Designing a minibinder against a self-protective colicin-like immunity protein

The target, a self-protective colicin-like immunity protein from Pseudomonadaceae (possibly one domain of it): MIANHEERYAAVVAEMIAAGLVDRSELPTLEALTQTIKDTMEDEALSFPDFESFFAWWDVVTAYDQMDEESSAERHKPALEVAFDLLVSQGYFEST

The starting design, a 90-residue helical minibinder: SLAALFSGISYEEFRERLRGPRDILRFLARVLGISEEEAFRRVIERMMRMTRREKRELAELMARMGRGEYEEVERETLEFFRRVEERLRQ

A model of the two together, with the target as the first chain:
């Protein structure tokens, strides 16, 4: 198990670039990605039991202007999972 | 860039378009007589079982709601979820 989320994110990004899925300049930092997720969900008080339910929500809310069949969210799923796990570790999704 | 994560639009445009999901959840909670939290749980459970086409259709309803097309979108949202429910029963 990777001990910290920054190391895990770097490994995932490197794998995605090596596979030709994304270019290095196309991915945000882990900090920017997690902040973006927090900013978009701030008013919802949302709680997700696992990554797959979060991903289903994210996939839908980012799908509204897609002309092709492949989801942009699906292409970035490994990076989203690291960001989700970081937010979980920080207690972001705890019920109030 | 963050644009790739938001289907090719700017972060600011993405944020502005997210008003629709909140309005749809409030509408569903009102119509069904349940809390917004429960409406959210039910919507998430359906989203996990939607086809790609259904996800795109719901995203468009969310965007239209965010643009203020409330009356028409509310009716279409109810019809959309009824169709999803019917498919899931098969």
């Amino acid at each position: 198990m990777i001990a910290n989320h920054e190391e895990r994110y770097a490994a995932v990004v490197a794998e995605m670039i090596a596979a030709g899925l994304v270019d290095r300049s196309e991915l945000p930092t882990l900090e920017a990605l997690t902040q973006t997720i927090k900013d978009t969900m701030e008013d919802e008080a949302l709680s997700f039991p696992d990554f797959e339910s979060f991903f289903a929500w994210w996939d839908v809310v980012t799908a509204y202007d897609q002309m092709d069949e492949e989801s942009s969210a699906e292409r970035h799923k490994p990076a989203l999972e690291v960001a989700f796990d970081l937010l979980v570790s920080q207690g972001y999704f705890e019920s109030t | 860039s963050l644009a790739a994560l938001f289907s090719g639009i700017s972060y600011e445009e993405f944020r502005e378009r997210l008003r629709g999901p909140r309005d749809i959840l409030r509408f569903l909670a009102r119509v069904l007589g349940i809390s917004e939290e429960e409406a959210f749980r039910r919507v998430i459970e359906r989203m996990m079982r939607m086809t790609r086409r259904e996800k795109r259709e719901l995203a468009e309803l969310m965007a239209r709601m965010g643009r203020g097309e409330y009356e028409e979108v509310e009716r279409e949202t109810l019809e959309f979820f009824r169709r999803v429910e019917e498919r899931l029963r098969q």

The site centered on two target helices, one bearing Thr36, Thr40 and Asp43, the other the nonpolar Trp57, Trp58, Val60 and Val61. The loop between them offered Leu46 and Phe48, and an acid-rich loop followed Tyr64. All structures and outcomes here were computed, and none was measured experimentally.

Variant 1. Phe14→Ile replaced a ring on binder helix 2 that lay against the target's Thr40, Thr62 and Tyr64. Following this mutation, the target was predicted to be bound about as well as by the starting design. Ile14 only grazed Thr40, while binder Arg56 gained a hydrogen bond to the backbone of target Glu69. The ring's contacts were apparently dispensable or compensated.

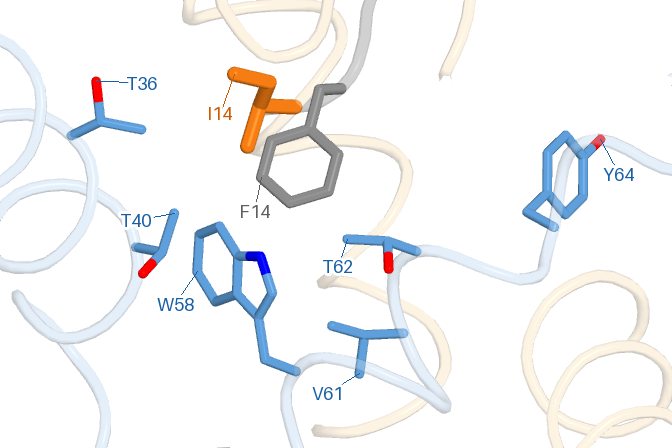
Phe14→Ile near target Thr40, Thr62 and Tyr64, with the old side chain gray, the new one orange and target residues blue. Each close-up shows one of several predicted models, with close polar atoms joined by dashes; the discussion ignores those that don't recur across predictions.

Variant 2. Arg15→Leu, also on helix 2, removed a hydrogen bond to the backbone of target Asp39. Under this variant, the modelled interaction was essentially unaffected, and the starting design stayed. Leucine, which has no side-chain donor, hardly reached Asp39, suggesting that the bond had contributed little.

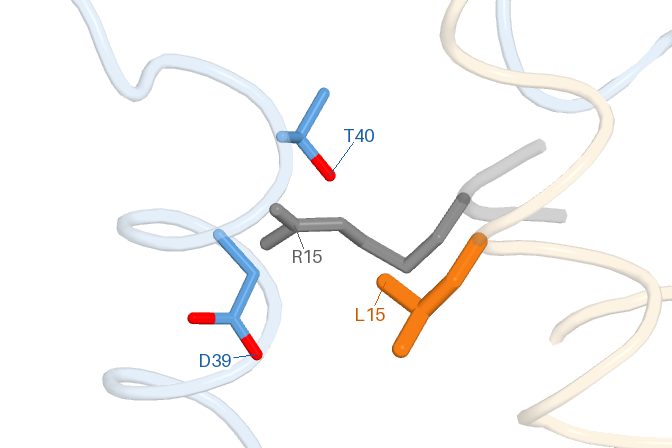
Arg15→Leu beside target Asp39 and Thr40.

Variant 3. Pro21→Tyr changed a helix 2 residue that rested against target Val61. Relative to the starting design, it seemed to favor complex formation in the prediction, and it was carried forward. Tyr21 reached the target's Leu46 and Trp57, and binder Arg17 gained hydrogen bonds to the backbone of Val61 and Ala63. The large ring probably covered hydrophobic surface that proline could not, and removing a proline may also have steadied the helix.

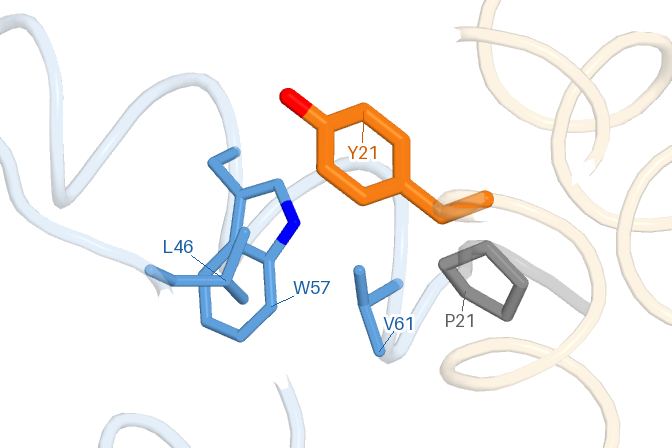
Pro21→Tyr with target Leu46, Trp57 and Val61.

Variant 4. Tyr11→Trp altered a helix 2 residue with no lasting target contact. Afterwards, the target was expected to be bound as well as by the best design so far, so Tyr11 stayed. Tryptophan found no steady partner either, which likely explains why the extra bulk added nothing.

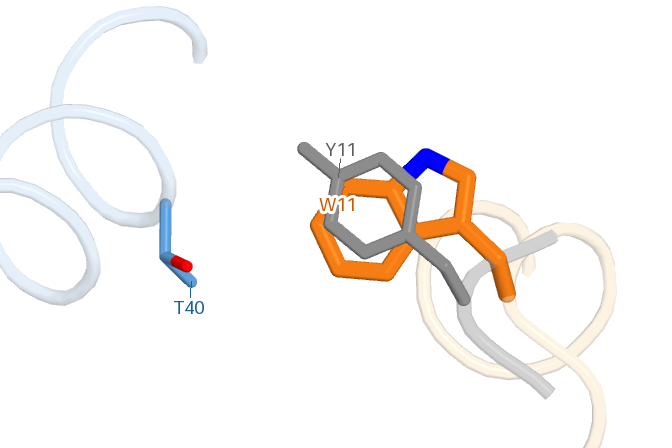
Tyr11→Trp shown with target Thr40.

Variant 5. Phe14→Trp enlarged a ring that now sat among the target's Thr40, Trp58, Val61 and Thr62. The computed interaction was about the same, and the mutation was not kept. Trp14 retained only Thr40 and Val61. Together with the isoleucine result, this suggested that the position tolerated quite different hydrophobic shapes.

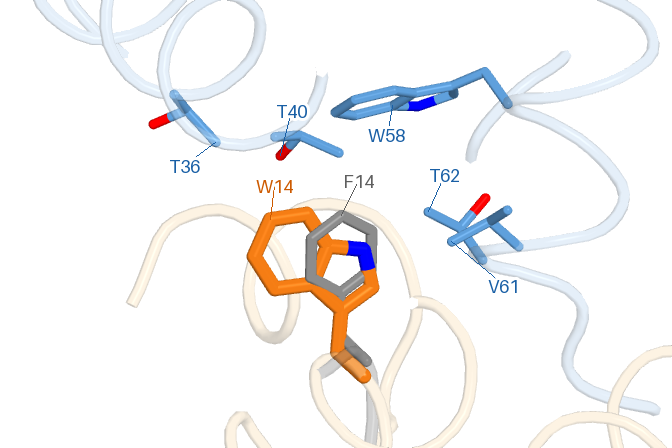
Phe14→Trp among target Thr40, Trp58, Val61 and Thr62.

Variant 6. Met48→Val shortened a helix 3 side chain touching target Glu52 and Ala56. Relative to the best design so far, it seemed to leave predicted complex formation unaffected, and Met48 remained. Valine met the same partners, so methionine's length was probably unnecessary.

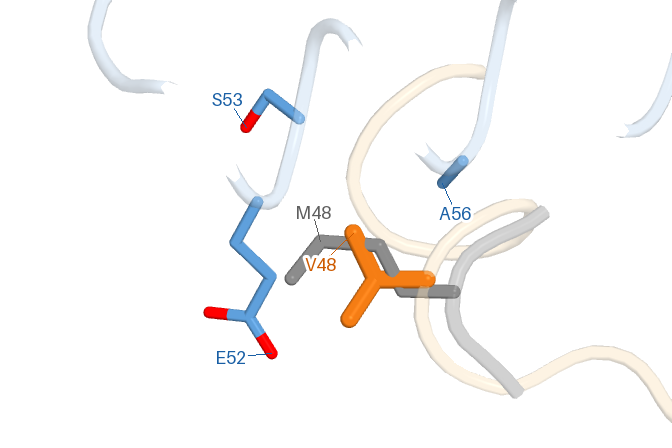
Met48→Val against target Glu52, Ser53 and Ala56.

Variant 7. Arg52→Pro, on helix 4, took away hydrogen bonds to the backbone of target Asp68 and Glu69. Following this mutation, predicted binding matched the best design so far, which was retained. Pro52 merely brushed Glu69. Bonds to this acidic loop may have been worth little because water competes well for such groups.

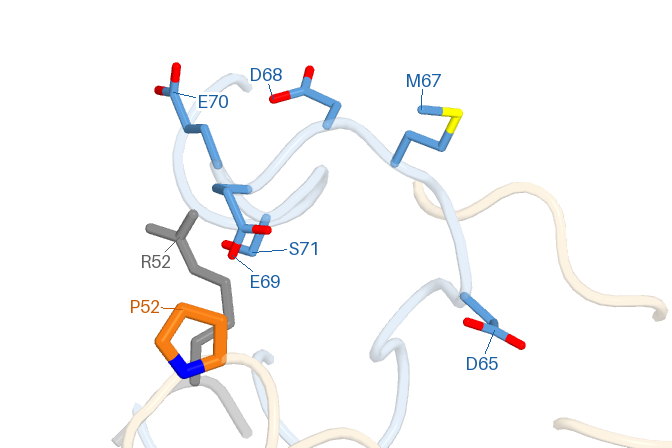
Arg52→Pro beside the target loop containing Asp68, Glu69 and Ser71.

Variant 8. Met47→Leu swapped a helix 3 residue lying against target Trp57 and Val60. Under this variant, the modelled interaction was disfavored, and the mutation was dropped. Leu47 touched the same residues, although binder Phe14 lost contact with target Trp58. The contacts gave no clear explanation, but flexible, unbranched methionine may have fitted this surface better than branched leucine.

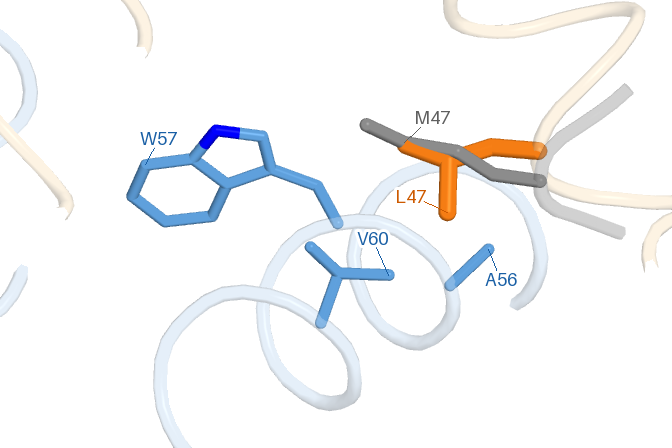
Met47→Leu with target Ala56, Trp57 and Val60.

Variant 9. Arg15→His replaced an arginine that by now formed a salt bridge with target Asp43. Predicted complex formation seemed unaffected, so the best design so far stood. The shorter, mostly neutral His15 made no steady target contact. As with leucine, the arginine's polar pairing appeared expendable.

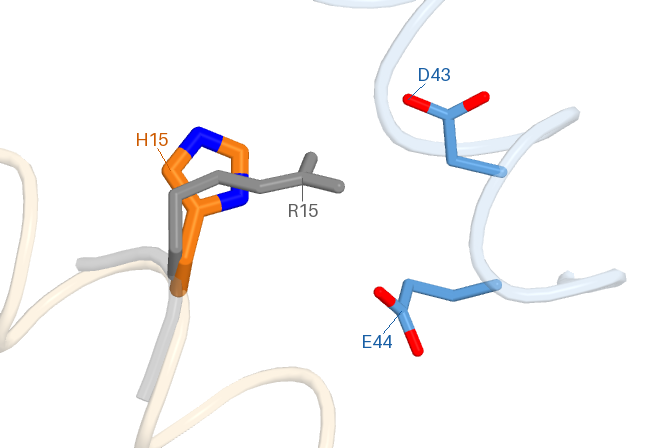
Arg15→His near target Asp43 and Glu44.

Variant 10. Arg17→Tyr changed the helix 2 residue that leaned on target Val61 and hydrogen bonded to the backbone of Val61 and Ala63. With this mutation, the target was predicted to be bound worse than by the best design so far, and Arg17 stayed. Tyr17 lay against Tyr64 instead, and binder Phe14 lost touch with target Trp58 and Thr62. Arginine had probably capped the free carbonyls at the end of the target helix, a job that ring packing could not replace.

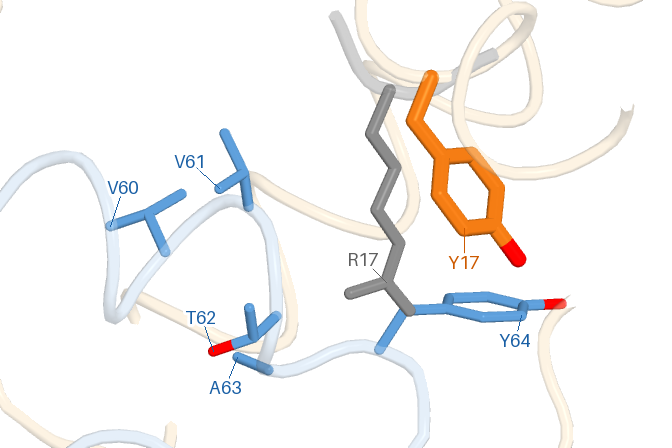
Arg17→Tyr near target Val61, Ala63 and Tyr64.

Variant 11. Phe40→His exchanged a helix 3 ring that contacted target Phe48. Under this variant, the computed interaction was favored, making it the best design so far. His40 kept Phe48, added Leu46 and hydrogen bonded to the backbone of Ser47. Histidine likely suited this loop because a flat ring with polar nitrogens can serve both hydrophobic side chains and exposed backbone.

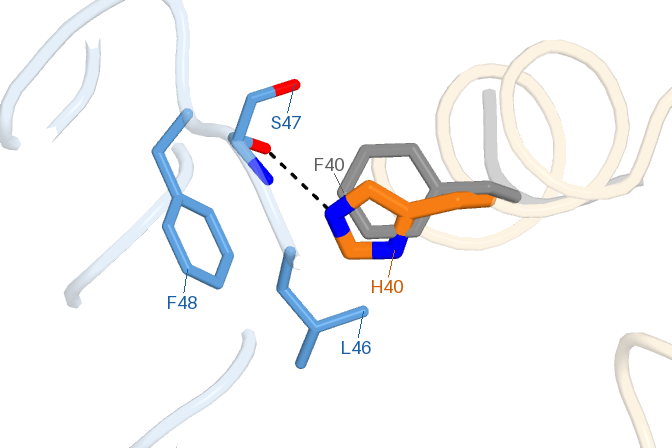
Phe40→His at target Leu46, Ser47 and Phe48.

Variant 12. Lys55→Gln neutralized a helix 4 residue that formed a salt bridge with target Asp59 and touched Val60. Relative to the best design so far, it seemed to leave modelled complex formation unchanged, and it was not adopted. Gln55 hydrogen bonded to Asp59 and still met Val60, so a long, neutral donor was apparently enough.

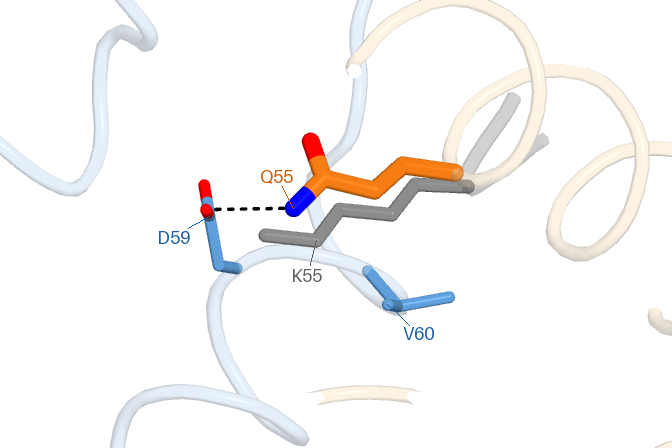
Lys55→Gln with target Asp59 and Val60.

Variant 13. Arg52→Val replaced an arginine that at this stage only skimmed target Glu69 and Ser71. Following this mutation, the target was expected to be bound about as well as before, and Arg52 was kept. Valine made similarly faint contacts with Glu69, Glu70 and Ser71. Like proline, it suggested that little depended on this position.

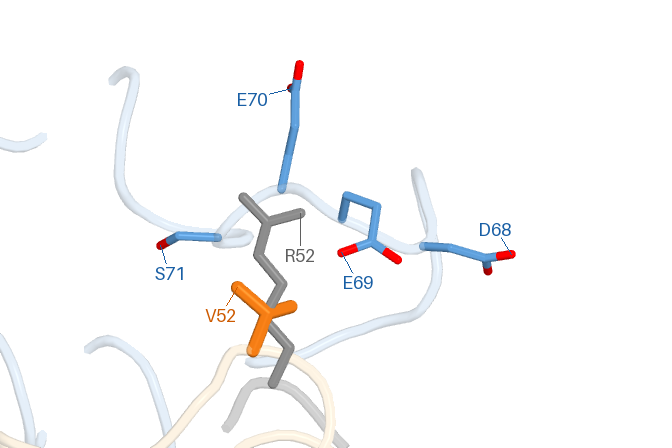
Arg52→Val beside target Glu69, Glu70 and Ser71.

Variant 14. Leu18→Asp put a charge on helix 2 where leucine had nestled against the target's Thr40, Trp57 and Val61. The predicted interaction was favored, and this became the best design so far. Asp18 kept only Thr40 and sat close to the like-charged Asp43, so its own contacts did not explain the gain. Elsewhere, binder Tyr11 gained a hydrogen bond to target Asp39 and binder Arg22 reached Leu46, though binder Glu36 also neared the acidic Glu44. The benefit may have come indirectly, through repositioned neighbors.

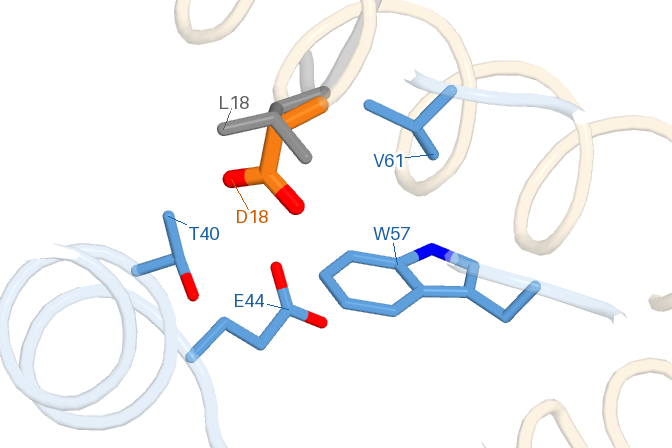
Leu18→Asp with target Thr40, Glu44, Trp57 and Val61.

Variant 15. Ile44→Gln made a helix 3 residue polar where it had pressed against target Ser53 and Trp57. Relative to the best design so far, it seemed to disfavor complex formation in the model, and it was discarded. Gln44 hydrogen bonded to Ser53 and the Ser47 backbone and touched Phe48, but left Trp57. Those bonds probably did not repay the lost hydrophobic contact and the cost of stripping water from an amide.

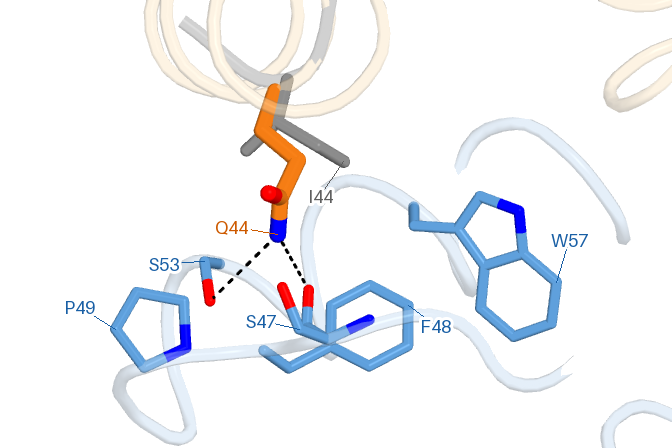
Ile44→Gln among target Ser47, Phe48, Ser53 and Trp57.

Variant 16. Glu13→Arg reversed the charge of a helix 2 residue that had no persistent target contact. Following this mutation, the target was predicted to be bound worse than by the best design so far, so Glu13 stayed. Arg13 and binder Arg17 both formed salt bridges with target Asp65, but binder Tyr11 lost its bond to Asp39 and binder Met48 its contact with Ser53. The pull toward Asp65 may have disturbed the fit elsewhere.

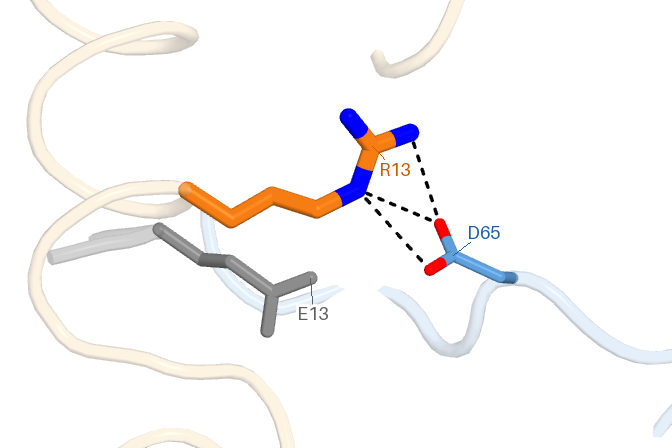
Glu13→Arg beside target Asp65.

The best design overall was variant 14, combining Pro21→Tyr, Phe40→His and Leu18→Asp. It was predicted to bind far better than the start, with a confidently modelled interface.

Its sequence: SLAALFSGISYEEFRERDRGYRDILRFLARVLGISEEEAHRRVIERMMRMTRREKRELAELMARMGRGEYEEVERETLEFFRRVEERLRQ

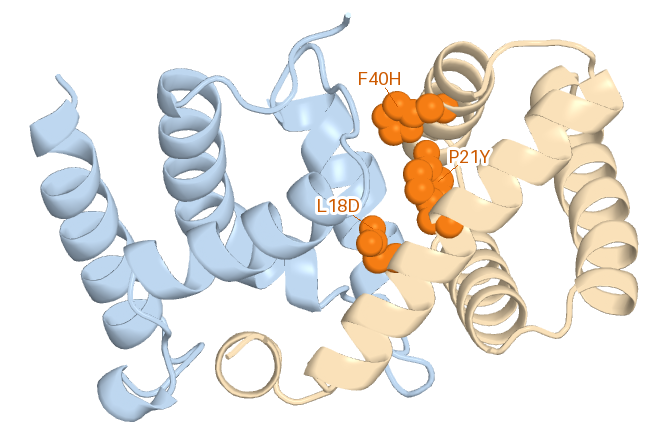
The final complex, with the target pale blue, the binder pale orange and the side chains that differ from the start as orange spheres.

For this target, the predictions favored covering the hydrophobic surface around Leu46, Trp57 and Val60 with an aromatic ring at binder position 21, a nonpolar residue at 44 and methionine at 47. They also favored polar groups that met the target's backbone, namely Arg17 at Val61 and Ala63, and His40 at Ser47. Aspartate was preferred to leucine at 18, for unclear reasons. Binder positions 11, 14, 15, 48, 52 and 55 tolerated the replacements tried.

The predictions argued against tyrosine at 17, glutamine at 44, leucine at 47 and arginine at 13. Although the target is acidic, adding salt bridges did not improve predicted binding, and removing those to Asp43 or Asp59 made little difference.